Target, the flagellar basal-body rod protein FlgC from Planctomycetota: MDPIEISAAGLRAQRARMDLIAANLANGDTTSARTEVRDGEVRHVPFRRKLAVLLEGAGGLPVVTVVEDRSEFRAESRPGHPHASAAGTVLFPNVDPMVEMVDMMAASRAYEANLTAVEVAKSMHQSALRILG

Starting antibody Fv: VH: DVQLQESGPSLVKPSQTLSLTCSVTGDSVNLNFWSWIRKFPGNRLEYMGFVFGDIFSKYNPSLKSRISITRDTSKNQYYLDLNSVTTEDTATYYCANHFLDYWGQGTLVTVSA VL: DIVLTQSPATLSVTPGNSVSLSCRASQSVRKYLHWYQQKSHESPRLLIKYASERASGIPSRFSGSGSGTDFTLSINSVETEDFGMYFCQQSVTILTTFGGGTKLEIK

Co-folded model of the target and the binder:
């Protein structure tokens, strides 16, 4: 098992996770990410929270896959809102900024741990090359 | 324990750029959300914006393109640049962490001709 | 923008008496409402987080209540070190906002 390959895969995974969390944060108030037509009425569908999921790929190295959080949107009565339904209801993203920020800090710490492991493994590899060389 | 300390000029002339530094100890500037807040005469607080590493930042729309928040990981510092200041930018400026439970001591910046 | 309106603007109290400070949000902030104390020449100090949780080291005479749009900070048996400014702050949006403050002063 190659420690450089494992740590590098971890770096990519945590970076992808941070990028998705940043997208979630940027879209925490996006009440219309797309539109649908239902019964002749335009309906606004808000941004849905994205998650990074690690799956086992070829050779046992992790692959990052993006999935959507299936939890319910938050519905609020805002009759004058430009994205309100005929009933005056607006759907808000299933994004909680406080949760996203805590998740971002956790992902960043995991990223730094993987970066440290890569630097150690590279140092050991370079020391071995000096001996051989 | 996290400690934050603001530094920079106390007097800036109109139309210049206000530049402040926050020095952080007890935590990494690259691993948290770091904020700038200001308190105007009359005790009104305004959240100015935040930065997280080189990945994400967001600024109060009232400041538009005048504001920039950056960081220097090697010095464990982050910075406020506010362009084109007027006397209305006179305030006490604070740096703080994301949850606003650690604040710097504050630095009064006066914008005056 | 979520506007937080604090009342009263100034509250005069005799030490030993109890007070309540009000914060009203222009739209629901759920429980993402926090309270800060700022004494003269000091930085803000977190008192209550998430409407009702006392921050570390905060005396039990401070308590918070409310959800949605109406929130209250209560101080039982006000002590002389409690005088100063009190601010509410919401964090339901990524760019937070503060209330205008209530000054607690000695009567």
């Amino acid at each position: 098992m190659d420690p450089i390959e494992i740590s590098a895969a971890g770096l990519r995974a945590q970076r992808a996770r941070m990028d998705l969390i940043a997208a979630n944060l940027a879209n925490g108030d996006t009440t219309s990410a797309r539109t649908e037509v239902r019964d002749g009425e335009v309906r606004h569908v808000p941004f849905r929270r994205k998650l990074a999921v690690l799956l086992e790929g070829a050779g046992g190295l992790p692959v990052v896959t993006v999935v959507e959080d299936r939890s319910e949107f938050r519905a609020e009565s805002r009759p004058g809102h430009p994205h309100a339904s005929a009933a005056g209801t607006v759907l808000f993203p299933n994004v909680d900024p406080m949760v996203e920020m805590v998740d971002m800090m956790a992902a960043s710490r995991a990223y730094e741990a993987n970066l440290t492991a890569v630097e150690v493994a590279k140092s050991m590899h370079q020391s071995a090359l000096r001996i051989l060389g | 324990d996290v400690q934050l300390q603001e530094s920079g000029p106390s007097l800036v002339k109109p139309s210049q750029t206000l530049s402040l530094t926050c020095s952080v100890t007890g935590d990494s500037v690259n691993l948290n959300f770091w904020s700038w807040i200001r308190k105007f005469p009359g005790n009104r607080l305004e959240y100015m914006g935040f930065v997280f590493g080189d990945i994400f930042s967001k600024y109060n729309p009232s400041l538009k393109s005048r504001i920039s928040i950056t960081r220097d990981t090697s010095k464990n510092q982050y910075y406020l640049d506010l362009n084109s200041v007027t006397t209305e930018d006179t305030a006490t400026y604070y740096c703080a962490n994301h949850f606003l439970d650690y604040w710097g001591q504050g630095t009064l910046v006066t914008v005056s001709a | 923008d979520i506007v937080l309106t604090q009342s009263p603007a100034t509250l005069s109290v005799t030490p030993g008496n109890s007070v309540s400070l009000s914060c009203r949000a222009s739209q629901s902030v759920r429980k993402y409402l926090h309270w800060y104390q700022q004494k003269s020449h000091e930085s803000p100090r977190l008192l209550i987080k998430y409407a009702s949780e006392r921050a570390s080291g905060i005396p039990s005479r401070f308590s918070g209540s409310g959800s949605g749009t109406d929130f209250t900070l209560s101080i039982n048996s006000v002590e002389t070190e409690d005088f100063g400014m009190y601010f509410c702050q919401q964090s339901v949006t990524i760019l937070t906002t503060f209330g205008g403050g209530t000054k607690l002063e000695i009567k």

The site was largely helical. Met18, Ala22, Leu25 and Ala26 formed a nonpolar surface together with Pro97, Met98, Met101, Val102, Met104 and Met105. Polar residues surrounded it, including Arg15, Asp29, Glu76, Arg78, Asp96, Ser108, Arg109 and Glu112. Binder residues below carry the prefix VH or VL and are numbered sequentially along each chain; unprefixed residues belong to the target. Every structure and binding outcome here came from computation, not experiment.

The first candidate combined VH Phe52 to Met, VH Phe99 to Ile, VL Arg30 to Lys and VL Ser91 to Arg. VH Phe52 had rested on Met104, Met105 and Ser108, and VH Phe99 on Met98, Val102 and Met105. VL Arg30 had paired with Asp96, while VL Ser91 grazed Met98. Predicted binding worsened sharply, and no reliable pose emerged. Removing two rings from the methionine surface while placing a charge beside it may have been responsible.

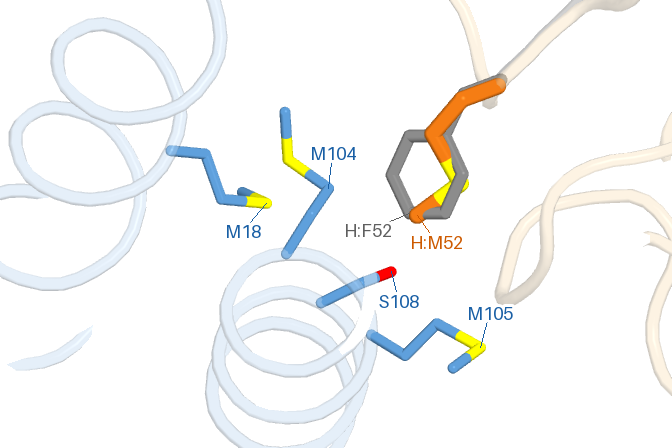
VH Phe52 to Met near target Met104, Met105 and Ser108, with the old side chain gray, the new one orange and target residues blue. The close-ups each come from a single predicted structure, whose polar contacts are dashed; the description keeps to bonds found in a majority of the models.

VH His98 to Asn altered a CDR-H3 residue that lay against Met101. The computed direction of binding was upward, and this became the current lead. The asparagine hardly reached Met101, but VH Leu31 now met Met18 and Tyr111 and made a backbone hydrogen bond to Ser108. The smaller residue may have let the loops settle differently.

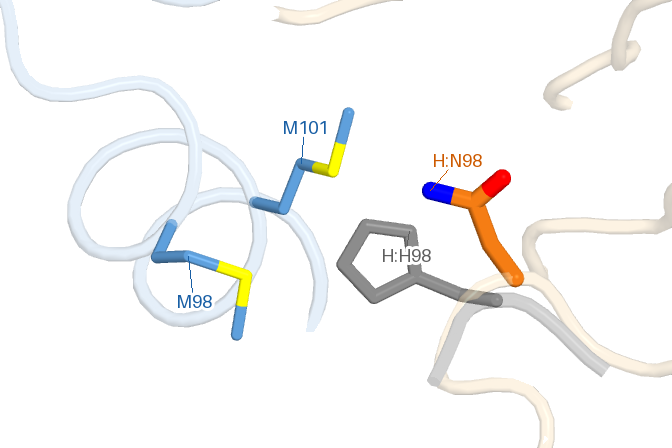
VH His98 to Asn beside target Met98 and Met101.

VH Phe52 to Leu replaced a ring that, in the current lead, touched Met18 and Met104. This was expected to make binding much weaker. Leucine kept only Met104, and neighboring VH Ile55 also lost Met18. Hydrophobicity alone seemed insufficient here: methionines pack well against broad aromatic faces.

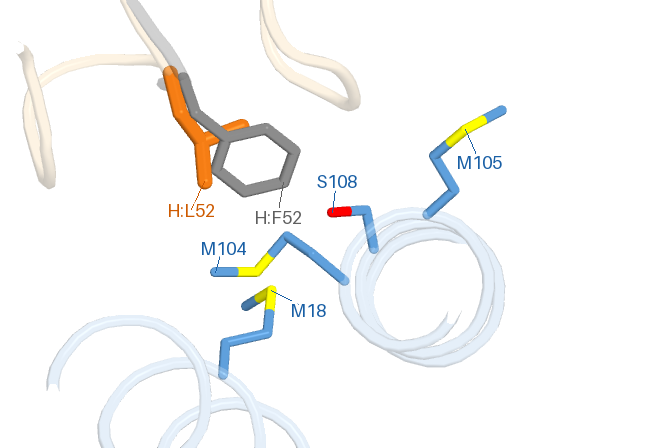
VH Phe52 to Leu among target Met18, Met104, Met105 and Ser108.

VL Gln27 to Asp changed a residue that only brushed Arg78. The modelled effect was negligible, and the current lead stayed. Aspartate formed a salt bridge with Arg78 but also approached Glu76, so attraction and repulsion may have cancelled.

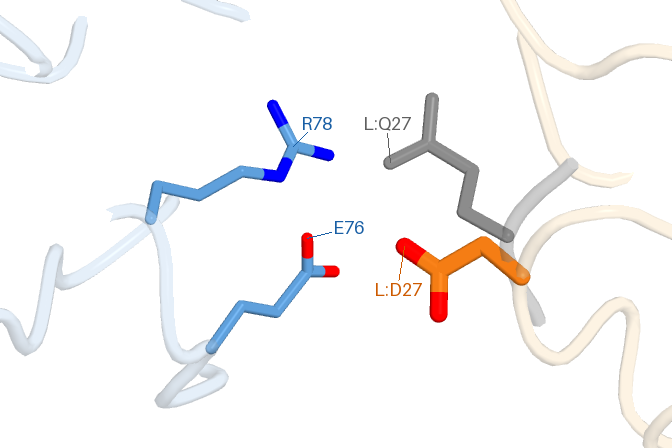
VL Gln27 to Asp near target Glu76 and Arg78.

Another candidate joined VH Ser28 to Asn, VH Leu31 to Phe, VH Asn32 to Asp and VH Phe52 to His. The original residues had respectively skimmed Glu112; met Met18, Tyr111 and Ser108; touched Met105; and leaned on Met18 and Met104. Binding-wise, the variant was predicted to be impaired. VH Phe31 lay along Ser108, Arg109 and Glu112, and VH His52 hydrogen-bonded to Ser108. Neither reached Met18, a loss of nonpolar contact that the new bond perhaps could not repay.

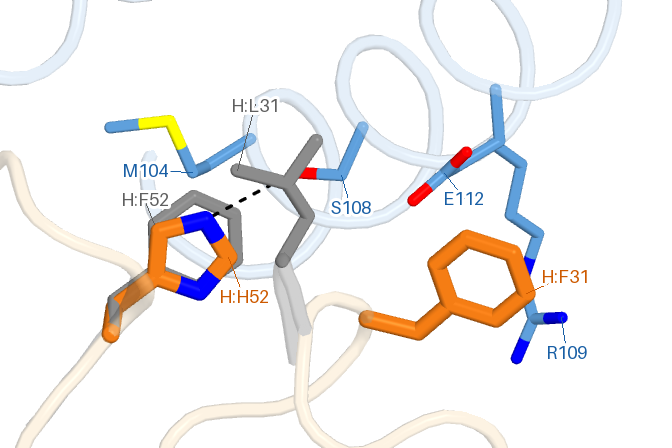
VH Leu31 to Phe and VH Phe52 to His near target Met104, Ser108, Arg109 and Glu112, with the old binder laid onto the new pose.

VH Leu31 to Phe was also tried with VH Phe50 to Trp, VL Tyr32 to Gly and VL Tyr50 to Leu. VH Leu31 started from the same contacts, VH Phe50 touched Met101, and both tyrosines touched Met98, with VL Tyr32 also hydrogen-bonding to Asp96. Placed in the current lead, these mutations shifted computed binding unfavorably. The tryptophan kept Met101, but neither VL replacement held on to the target, and VH Asp54 lost its salt bridge to Arg15. Uncovering Met98 and Asp96 was one plausible cost.

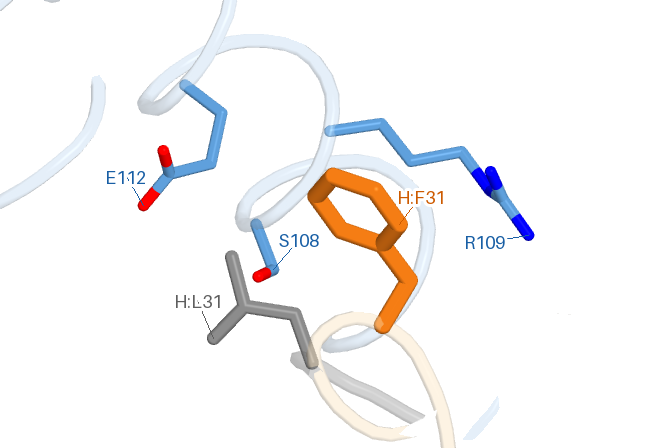
VH Leu31 to Phe near target Ser108, Arg109 and Glu112, with the old binder laid onto the new pose.

VH Phe50 to Tyr and VL Tyr32 to Glu revisited the contacts with Met101 and with Asp96 and Met98. Predicted binding deteriorated greatly, and the complex could not be placed with confidence. A carboxylate facing Asp96 would probably be repelled, though the added hydroxyl near Met101 could also have contributed.

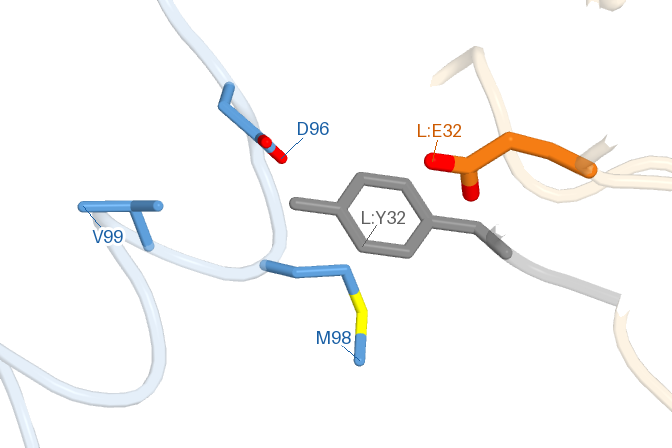
VL Tyr32 to Glu near target Asp96, Met98 and Val99.

VH Asp54 to Gln came with VL Tyr50 to Leu, VL Thr93 to Met and VL Ile94 to Trp. VH Asp54 had paired with Arg15, VL Tyr50 had covered Met98, VL Thr93 had grazed Pro97, and VL Ile94 had packed against Leu25, Pro97 and Met101. The modelled trend in binding was downward. The glutamine and leucine made no lasting contact, while the tryptophan gave up Leu25 and Met101 and hydrogen-bonded to Asp29. These losses probably outweighed the gain, although none was isolated.

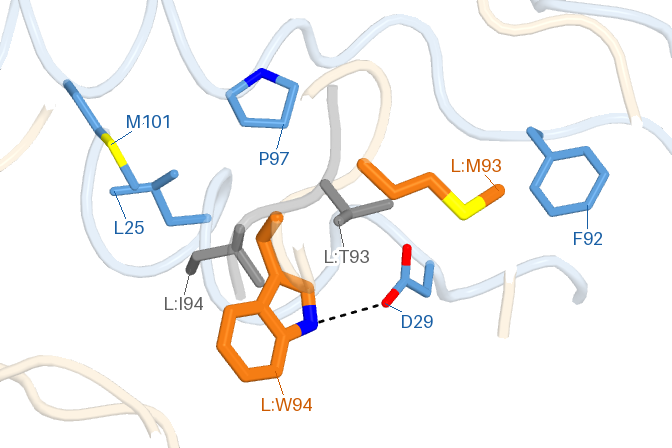
VL Ile94 to Trp and VL Thr93 to Met near target Leu25, Asp29, Phe92, Pro97 and Met101.

VH Phe56 to Ile was combined with VL Ser91 to Trp, VL Val92 to Thr and VL Ile94 to Val. VH Phe56 had covered Ala22, Leu25 and Ala26. VL Ser91 had touched Met98, VL Val92 had skimmed Pro97, and VL Ile94 had met Leu25, Pro97 and Met101. The set was expected to tighten binding, and all four entered the current lead. VH Ile56 kept the ring's partners, and VL Trp91 spanned Met98 and Met101, the latter vacated by VL Val94. Fuller coverage of the methionines was a likely benefit, but the credit belonged to the group.

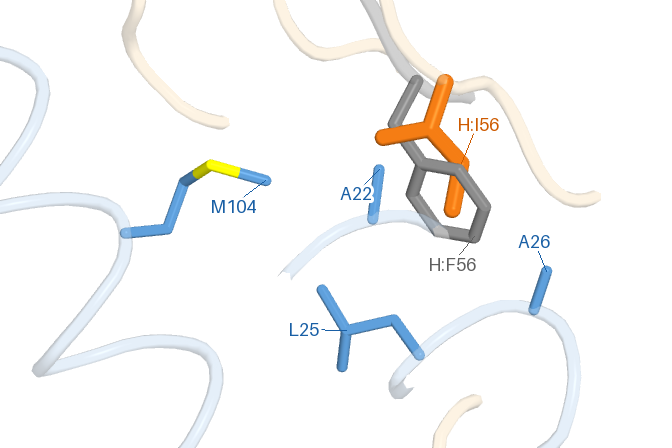
VH Phe56 to Ile near target Ala22, Leu25, Ala26 and Met104.

VL Gln27 to Tyr and VL Tyr32 to Lys replaced residues that then hydrogen-bonded to Arg78 and Asp96 respectively, the second also touching Met98. The predicted effect was favorable, and both were carried forward. VL Tyr27 lay against Arg78, VL Lys32 formed a salt bridge with Asp96, and VH Leu31 moved toward Arg109. Charge complementarity would fit the opposite result of the candidate bearing VL Glu32, though neither substitution was tested alone.

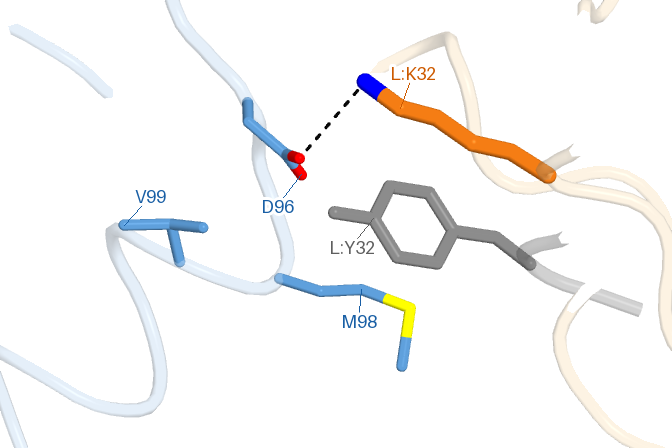
VL Tyr32 to Lys near target Asp96, Met98 and Val99.

VH Ile56 to Val and VL Val94 to Lys altered the residues flanking Leu25. The first also touched Ala22 and Ala26; the second met Gly28 and Asp29, with a backbone hydrogen bond to the latter. In the model, binding was severely impaired. The valine retained only Ala22, and the lysine touched only Asp29, without a salt bridge. Loss of packing around Leu25 was the likely cause.

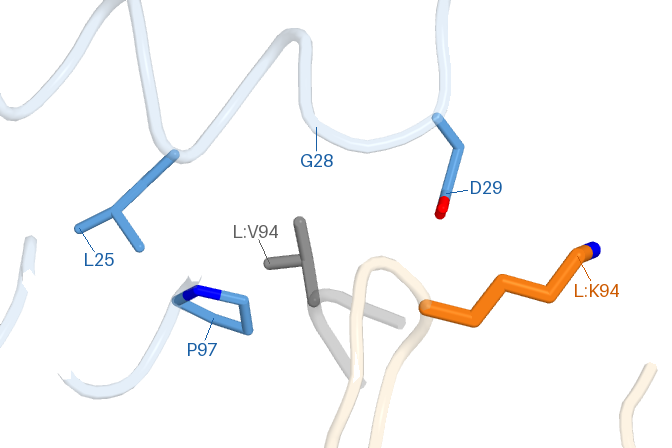
VL Val94 to Lys near target Leu25, Gly28, Asp29 and Pro97.

VH Phe33 to Tyr accompanied VH Ile56 to Phe. VH Phe33 had sat among Leu25, Met101, Met104 and Met105, and VH Ile56 on Ala22, Leu25 and Ala26. The pair shifted computed binding strongly for the worse. Both positions kept their partners, so those contacts did not explain the result. Since earlier leads had carried VH Phe56, a hydroxyl in nonpolar surroundings was the more natural suspect, though unproven.

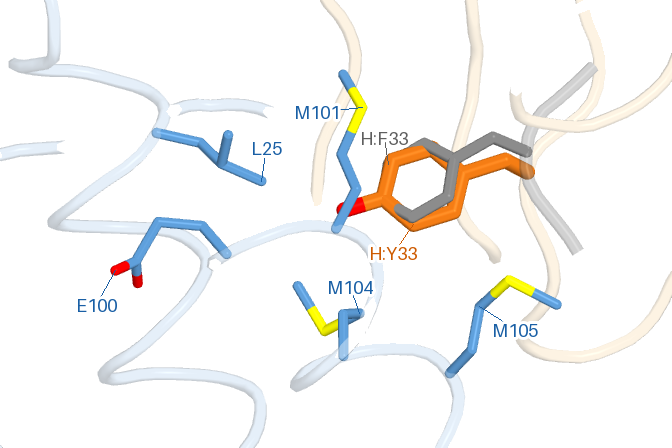
VH Phe33 to Tyr near target Leu25, Glu100, Met101, Met104 and Met105.

A further candidate carried VH Phe33 to Val, VH Phe52 to Asp, VH Asp54 to Glu and VH Phe99 to Leu. The three rings had together covered Leu25, Val102, Ser108 and the methionines from Met98 to Met105, whereas VH Asp54 no longer had a stable partner. Predicted binding fell steeply, leaving no trustworthy pose. Stripping the aromatic cluster and inserting a charge probably dismantled the core.

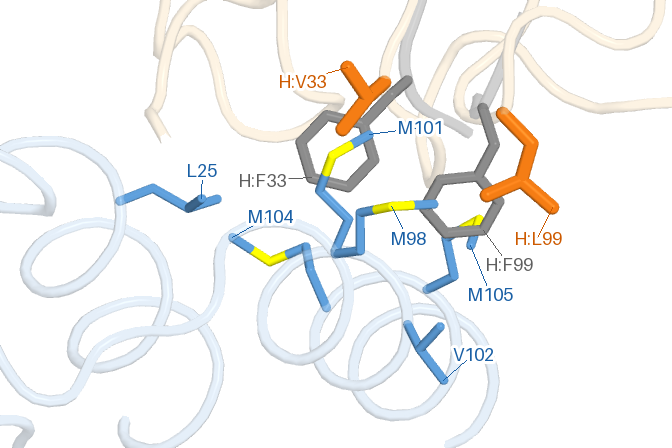
VH Phe33 to Val and VH Phe99 to Leu near target Leu25, Met98, Met101, Val102, Met104 and Met105, with the variant laid onto the earlier design's pose.

VL Ser28 to Arg lengthened a residue that scarcely reached Glu76. Computed binding moved in neither direction, and the mutation was not kept. The arginine formed a salt bridge with Glu76, but at the rim such a pair may only repay the cost of displacing water.

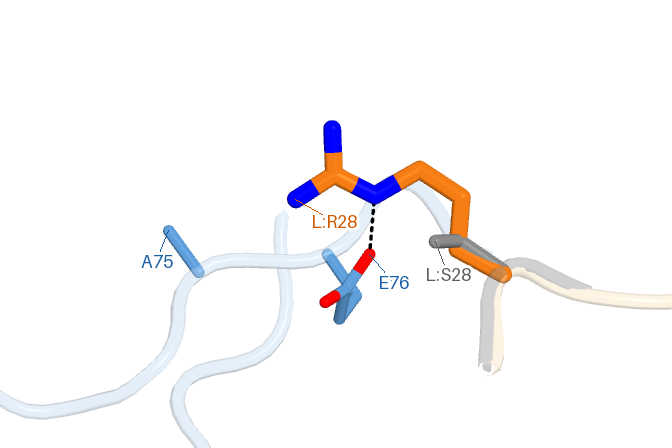
VL Ser28 to Arg beside target Ala75 and Glu76.

VH Phe52 to Tyr added a hydroxyl to the ring on Met104, Met105 and Ser108. Binding was expected to be no different, and the current lead stood. Tyrosine preserved all three contacts and hydrogen-bonded to Ser108. Set against leucine, this suggested that the six-membered ring was what mattered.

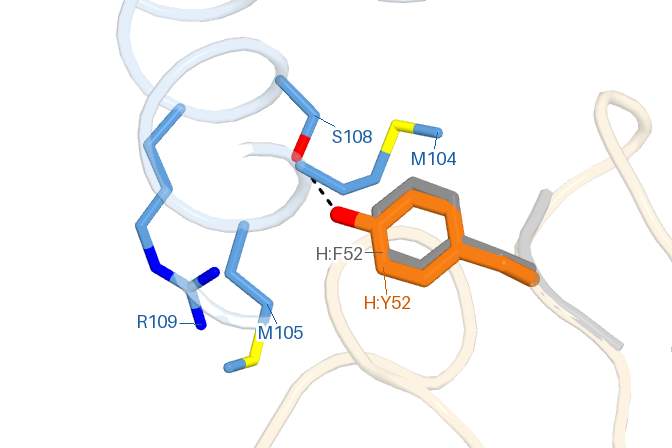
VH Phe52 to Tyr near target Met104, Met105, Ser108 and Arg109.

VH Asp54 to Tyr changed a residue lacking any persistent target contact. It had no appreciable predicted effect and was not adopted. The tyrosine also found no partner, which presumably explained the tolerance.

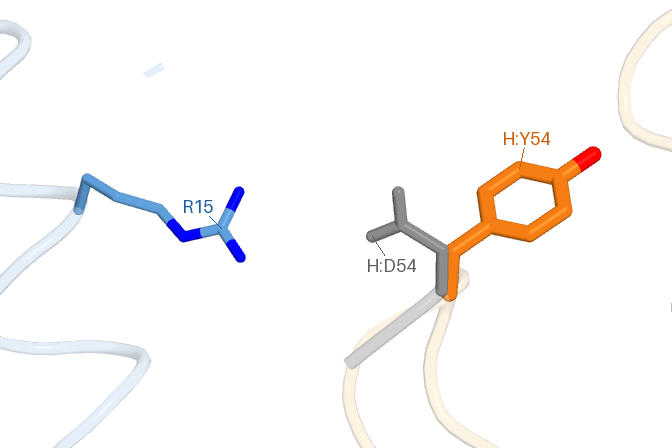
VH Asp54 to Tyr near target Arg15.

The best design carried VH Phe56 to Ile, VH His98 to Asn, VL Gln27 to Tyr, VL Tyr32 to Lys, VL Ser91 to Trp, VL Val92 to Thr and VL Ile94 to Val. It was predicted to bind far better than the start, with a confidently modelled interface.

Its sequence: VH: DVQLQESGPSLVKPSQTLSLTCSVTGDSVNLNFWSWIRKFPGNRLEYMGFVFGDIISKYNPSLKSRISITRDTSKNQYYLDLNSVTTEDTATYYCANNFLDYWGQGTLVTVSA VL: DIVLTQSPATLSVTPGNSVSLSCRASYSVRKKLHWYQQKSHESPRLLIKYASERASGIPSRFSGSGSGTDFTLSINSVETEDFGMYFCQQWTTVLTTFGGGTKLEIK

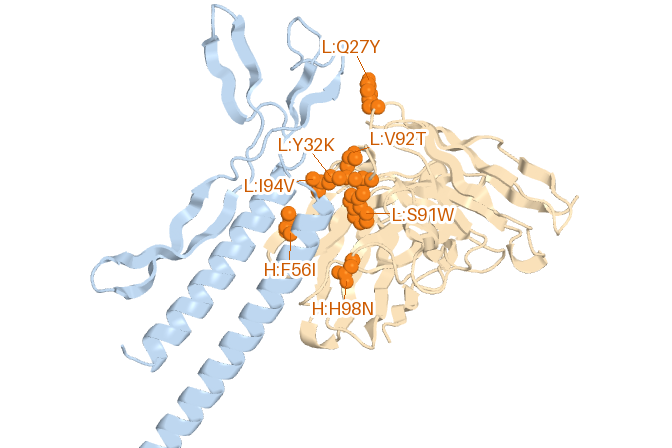
The final complex, with the target pale blue, the binder pale orange and side chains that differ from the start as orange spheres.

The predictions favored an aromatic core over the target's methionines: phenylalanine at VH 33 and 99, phenylalanine or tyrosine at VH 52, and VL Tyr50 and VL Trp91 over Met98. They favored asparagine over histidine at VH 98, and nonpolar VH Ile56 and VL Val94 around Leu25. At the edge, the best design set VL Lys32 against Asp96, VL Tyr27 against Arg78 and VH Asp27 against Arg109. Only VH 52 and 98 among the core positions were tested singly, so the other preferences were less certain.

Extra salt bridges at the rim brought no predicted gain. The changes to avoid, on this evidence, were smaller replacements for the core rings, an acid facing Asp96, charge on the nonpolar patch, loss of contact with Leu25 and, tentatively, a hydroxyl at VH 33.